# A nanobody against a Clostridiaceae DUF1934 protein

A glutamate stands on a loop of the target, a DUF1934 domain-containing protein from a Clostridiaceae bacterium, and the starting nanobody surrounds it with framework and CDR side chains. Beside it lies a hydrophobic patch bordered by polar loops.

Target: MKISVRIASDFSEGPSGSGIGEYAFENGKRLISWIQPAGEDESIGAKYSLVYDTQTGILEVERFCDHISQMTFCSGVKTRGELRTPEGHFEIEIFTHVLSIPEDGLGQAVLRYDLLAQGQEPIPNTLILSIAKINEE

Starting nanobody: QVQLQESGGGLVQAGGSLRLSCAASGTIYGLYAMGWYRQAPGKEREFVATIFGEGQTNYADSVKGRFTISRDNAKNTVYLQMNSLKPEDTAVYYCAVLRLLRDSKKYWGQGTQVTVSS

Predicted starting complex, target first:
Amino acid sequence: MKISVRIASDFSEGPSGSGIGEYAFENGKRLISWIQPAGEDESIGAKYSLVYDTQTGILEVERFCDHISQMTFCSGVKTRGELRTPEGHFEIEIFTHVLSIPEDGLGQAVLRYDLLAQGQEPIPNTLILSIAKINEE
Amino acid sequence: QVQLQESGGGLVQAGGSLRLSCAASGTIYGLYAMGWYRQAPGKEREFVATIFGEGQTNYADSVKGRFTISRDNAKNTVYLQMNSLKPEDTAVYYCAVLRLLRDSKKYWGQGTQVTVSS
Repeated sequence: MKISVRIASDFSEGPSGSGIGEYAFENGKRLISWIQPAGEDESIGAKYSLVYDTQTGILEVERFCDHISQMTFCSGVKTRGELRTPEGHFEIEIFTHVLSIPEDGLGQAVLRYDLLAQGQEPIPNTLILSIAKINEE
Repeated sequence: QVQLQESGGGLVQAGGSLRLSCAASGTIYGLYAMGWYRQAPGKEREFVATIFGEGQTNYADSVKGRFTISRDNAKNTVYLQMNSLKPEDTAVYYCAVLRLLRDSKKYWGQGTQVTVSS
């Protein structure tokens, strides 16, 4: 199913943008991928891959651009994320307070979480994905 | 809004050691790493080392085993211990803050000269 996706964060250094992509529901998993065009300050666009397992409640988000990030979210638990950059590999922890995925996978998904790294203050973030079917007329 | 002040550069003979310091002040929003880069005359600025959190480190191949990056969170200061120095280590060394979440923008210090004589 062809979709439009808008991603917004209440943290200015967090994810943002919009793109066109695909939605599928297979074996209890919601598979959402989209491509965001390069913004003014970017030389390349980004690819996003989101996999939500409705049985386990685990969300995996990958972002591919000039660096690669992988973030795991599971409500009420601390999970891991990693960032692969030209300057090396970095690991973070994530504590998810709210993970709300629309029942049919369309509409607004809400993710409220803390990004954690030892030696730094926690970074709270609210991330909203707006997912809409593209109507063909 | 972040300000970086390097210190500890100087002149040293080959085989010698130096310890660079970088004090960070001001506001840093989000997740960040701190690191060192260097620039020799007529060359592009190159990566040397990064540190994230209390112990996640990365090194350029040319300095592995000779240089050690470390951090004092209480002083918000990062250090570069440079051992077994070679003439090709001669450069201006820059402290940097690397933002990790959205873009690759870096915030730079003023630089400190390291000169390794034979």

Every structure and binding verdict here comes from prediction, and none has been checked by experiment. Numbering runs sequentially along each chain and follows no antibody scheme. Each design makes its replacements in the template, the best nanobody up to that point.

## The hydrophobic patch and its rim

The predicted effect of F52L with L101R on binding, judged against the template, is neutral. In CDR2, F52 covers the target's F90, I92 and A117, and leucine gives up only I92. In CDR3, R101 trades the target's F11 for P15 and a hydrogen bond to Y113, while staying against L115. The template is unchanged.

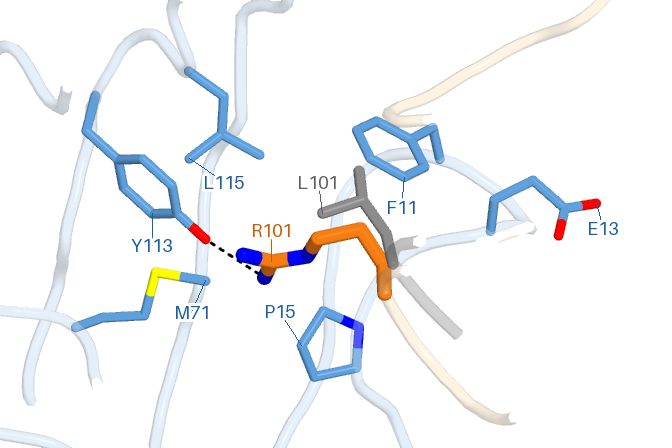
L101R near the target's F11, P15, Y113 and L115, with the old side chain gray, the new one orange and target residues blue. The close-ups each come from a single predicted structure, whose polar contacts are dashed; the description keeps to bonds found in a majority of the models.

The affinity of the L98F and R99L design is estimated to be close to the template's. In CDR3, F98 keeps leucine's contact with that glutamate, the target's E87, and also reaches F90. L99 still lies against the target's E13 but cannot form arginine's salt bridge. Gain and loss may cancel, and neither replacement is kept.

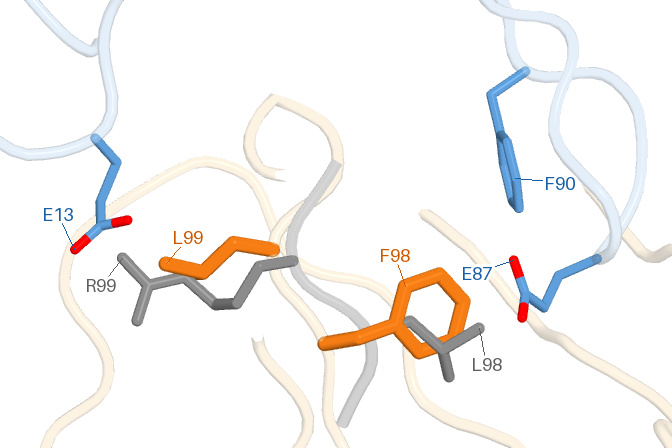
L98F and R99L with the target's E13, E87 and F90.

For Y29K with G53A, predicted affinity stays level. CDR1 position 29 only grazes the target with either side chain. The added methyl of A53 rests on the target's Q118, and hydrogen bonds appear nearby, but the binder's N58 loses its bond to the target's H89 backbone. The template stands.

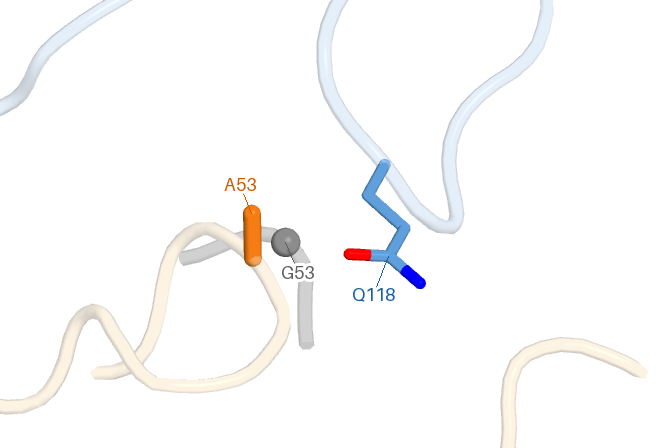
G53A beside the target's Q118.

## CDR1 and CDR2 around the target's F90

The computed binding call for Y32T with F52G is a loss. Y32 in CDR1 lies against the target's Q120 and bonds to it through the backbone, whereas threonine hardly reaches it. Glycine leaves the target's F90, I92 and A117 largely uncovered. Lost packing probably outweighs new bonds to the Q118 backbone, and the pair is dropped.

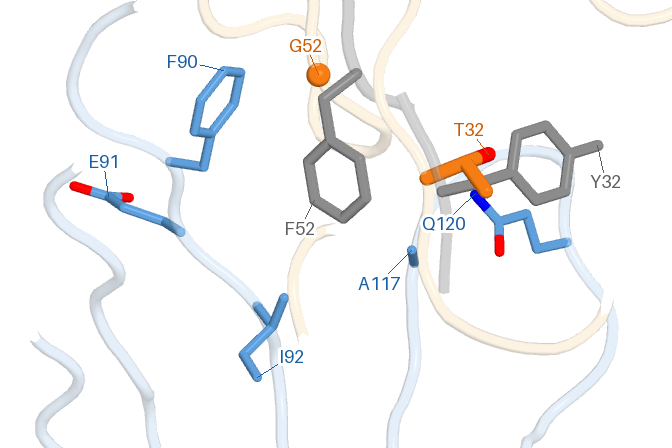
F52G and Y32T with the target's F90, I92, A117 and Q120.

The F52E and E54N design shows poorer predicted binding and is also set aside. E52 retains only the target's F90 and brings a carboxylate to a nonpolar surface, where shedding water is likely costly. N54 still touches the target's Q118 but loses the backbone pairing with it, and the binder's Y32 lets go of Q120.

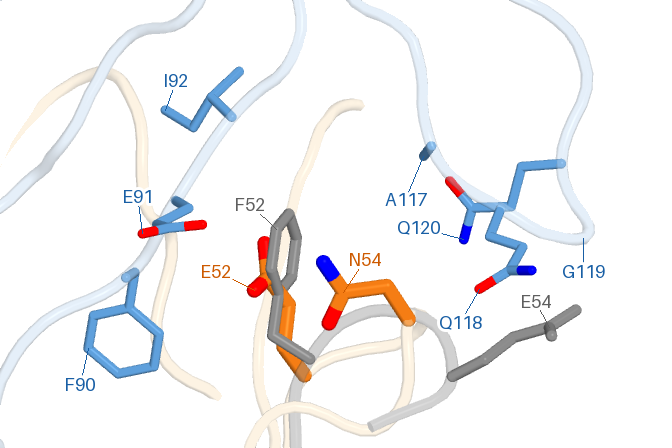
F52E and E54N with the target's F90, I92, A117 and Q118.

The modelled effect of L31P with F52R is a large reduction in binding. L31 in CDR1 fits among the target's I92, L115 and I123, while proline holds only L115. R52 keeps F90 and bonds to the target's E91 backbone, but leaves I92 and A117. Charge beside a less well covered patch is a plausible cause. The template remains.

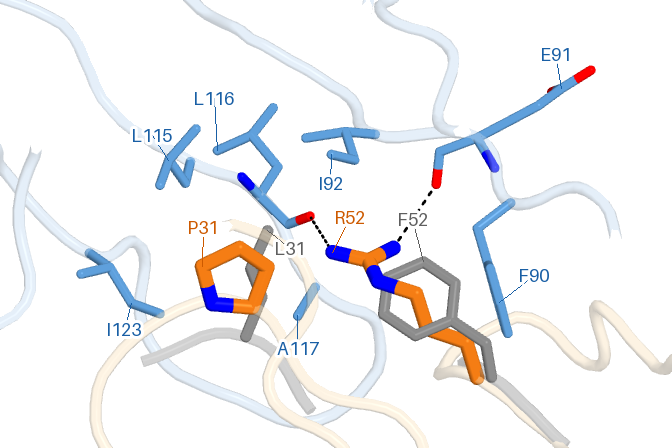
F52R and L31P with the target's F90, E91, I92, L115 and I123.

With F52S and L98Y, affinity is estimated to be near the template's, and neither is adopted. Serine touches only the target's F90, and Y98 meets E87 as leucine does. The binder's E54, Q56 and L101 gain contacts with A117, F90 and L83 respectively, which may compensate. A ring at position 52 is evidently dispensable in this setting.

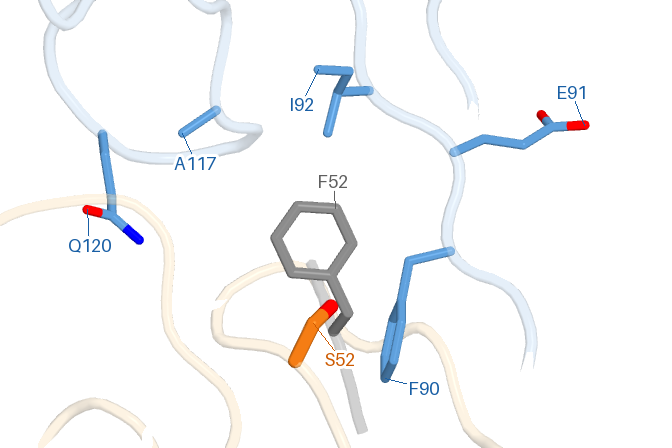
F52S with the target's F90, I92 and A117.

For F52Y with L98A, predicted affinity holds steady, so the template does too. Tyrosine keeps a ring over the target's F90 and I92, while A98 has no lasting contact. The binder's Y32 loses its bond to the target's Q120 here and in the previous design, so that loss alone seems tolerable.

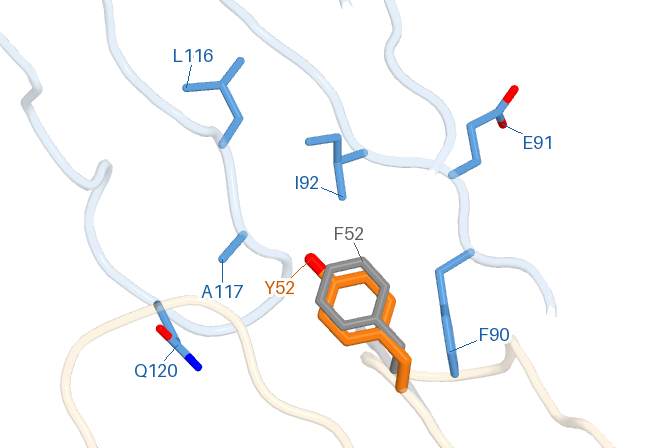
F52Y with the target's F90, I92 and A117.

## The polar edges and their neighbors

The computed call for G55T with S104T is a gain, and this design becomes the template. T55 in CDR2 brushes the target's Q118, where glycine makes no steady contact, and the binder's E54 gains a hydrogen bond to Q118. In CDR3, position 104 shifts its faint contact from the target's D66 to D41. These small changes explain little, although threonine may stiffen the loops.

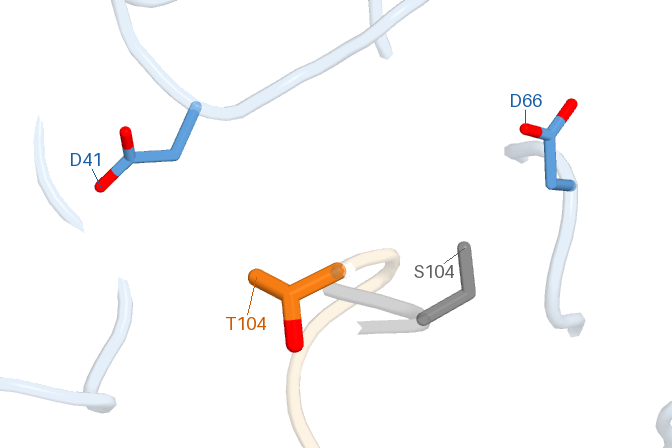
S104T near the target's D41 and D66.

The L31P and Y32F design shows weaker predicted binding and is not kept. P31 touches the target's I92, L115 and I123, and F32 preserves the backbone bond to Q120 but no longer rests against it. In CDR3, R99 loses its salt bridge to the target's E13 and L101 leaves F11. Proline's restricted backbone may disturb the fit, although its effect is not isolated.

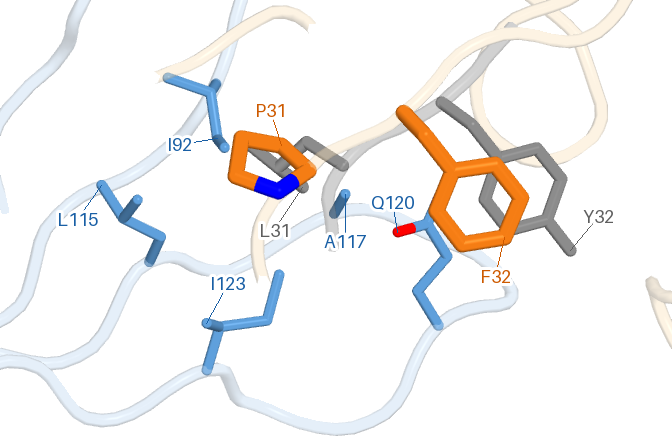
L31P and Y32F with the target's I92, L115, Q120 and I123.

The predicted effect of Q56L with N58L is a steep reduction in binding. These CDR2 amides hydrogen-bond to the target's backbone, Q56 at E91 and N58 at H89. Leucine can make neither bond: L56 settles on F90, and L58 scarcely reaches E87 and G88. This exposed strand edge appears to need polar partners, and the template keeps both amides.

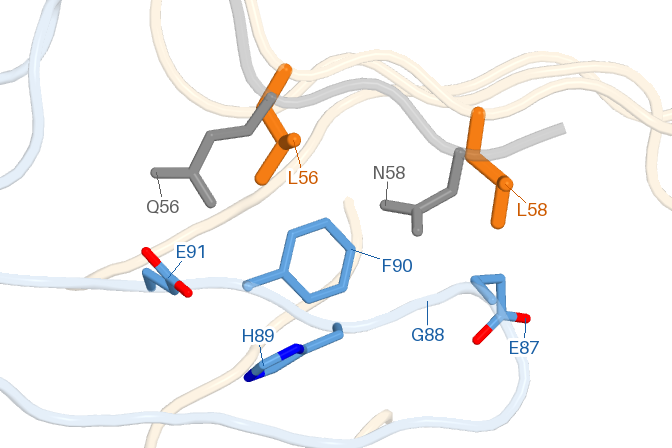
N58L and Q56L along the target's E87, G88, H89, F90 and E91.

## CDR3 between the target's E13 and T85

The affinity of the L100F and L101G design is estimated to be higher than the template's, and it takes over. F100 keeps leucine's contacts with the target's L83 and F90 and extends to T85. G101 gives up F11 and L115, but the binder's Y29 takes up F11, and R102 gains bonds to the target's E13 backbone and S16. Either the broader ring or the freedom of glycine could be responsible.

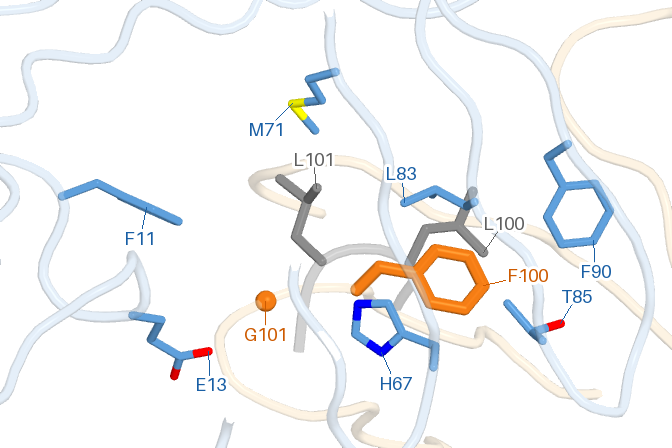
L100F and L101G with the target's F11, E13, L83, T85 and F90.

For L98H with G101T, predicted affinity falls sharply, leaving the template in place. H98 turns from the target's E87 to H67 and T85, and the binder's T50 loses its bond to the E87 backbone. T101 presses against the target's E13, which glycine only skims. A loosened hold on E87 and a crowded loop may both contribute.

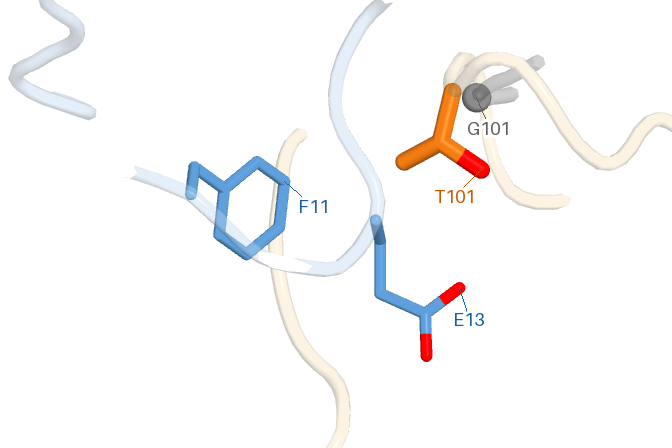
G101T near the target's F11 and E13.

The computed call for G101T with R102Y is a heavy loss, and both are discarded. R102 bonds to the target's S16 and to the backbone of S12, E13 and G14. Tyrosine forfeits that network, lying against P15 and retaining only a backbone bond to R63. T101 has just faint contacts, and the binder's T104 loses its bonds to the target's D66. G101T is common to this design and the last, suggesting that the loop suits glycine once F100 is present, though it is never tested alone.

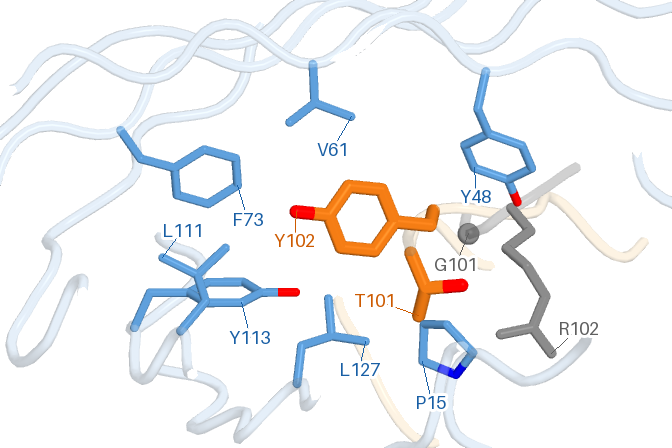
R102Y and G101T near the target's P15, Y48, V61 and Y113, with the old binder laid onto the new pose.

The L98I and D103T design shows better predicted binding and becomes the template. I98 stays against the target's E87. Position 103 only brushes the target, but its surroundings include the acidic E42 and D66, so removing a negative charge may ease repulsion. The binder's L31 and F52 also gain contact with the target's L83.

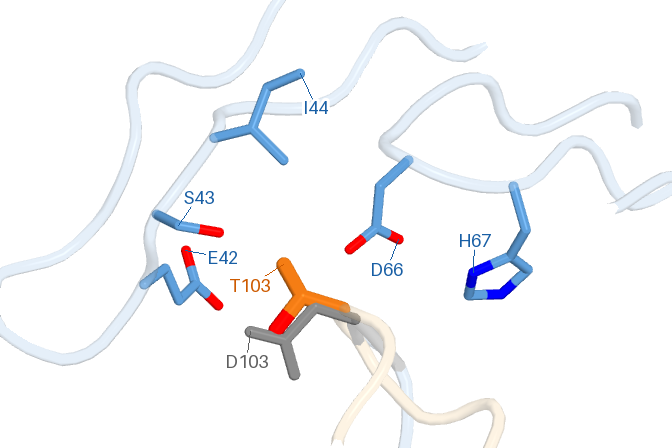
D103T with the target's E42, S43, I44, D66 and H67.

## The target's L83 and E87

The modelled effect of L31T with T50M on binding is a reduction, and the template is retained. L31 nestles among the target's L83, I92, L115 and I123, a cluster that the shorter, polar threonine hardly touches. In CDR2, M50 reaches the target's F90 but lacks the hydroxyl that bonds to the E87 backbone. The binder's F100 also loses F90, perhaps displaced by methionine.

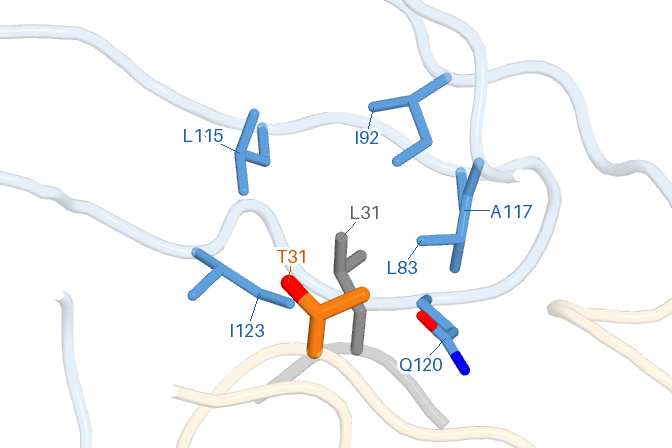
L31T with the target's L83, I92, L115 and I123.

## What the target asks of a binder

The best design overall carries G55T, L98I, L100F, L101G, D103T and S104T. Its interface is confidently modelled, and it is predicted to bind far better than the starting nanobody.

Final nanobody: QVQLQESGGGLVQAGGSLRLSCAASGTIYGLYAMGWYRQAPGKEREFVATIFGETQTNYADSVKGRFTISRDNAKNTVYLQMNSLKPEDTAVYYCAVIRFGRTTKKYWGQGTQVTVSS

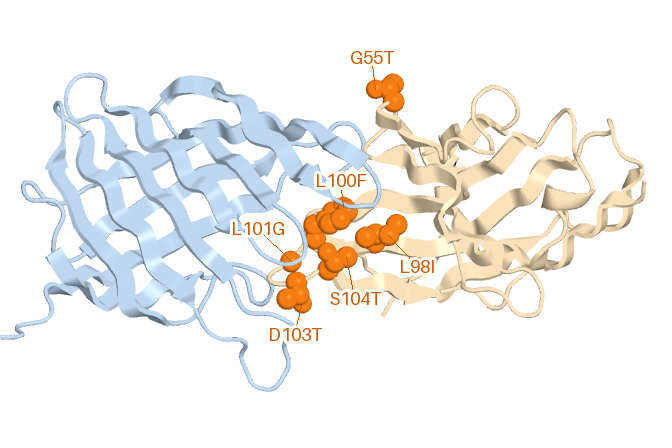
The final complex, with the target pale blue, the binder pale orange and side chains that differ from the start as orange spheres.

The predictions favor nonpolar cover for the target's L83, F90, I92, L115 and I123, supplied by the binder's L31, F52 and F100. Position 52 accepts leucine, tyrosine or serine in the pairs tried, while designs with glycine or a charge there fare worse. Position 98 is fairly permissive, with isoleucine in the best design.

Around that core, they favor hydrogen-bonding side chains. The target's E87 is held by the binder's Y37, T50 and K106, with F47 alongside, and Q56 and N58 bond to the backbone from E87 to E91. The binder's Y32 and E54 engage the target's Q120 and Q118. In CDR3, the preferred arrangement is G101, then R102 bonded to the target's S12 to G14 backbone and paired with E42, then neutral threonines near D66.

The features to avoid are those of the weaker predictions: proline or threonine at binder position 31, methionine at 50, leucines at 56 and 58, histidine at 98, threonine at 101 and tyrosine at 102. All replacements come in pairs, so each single-position preference remains an inference.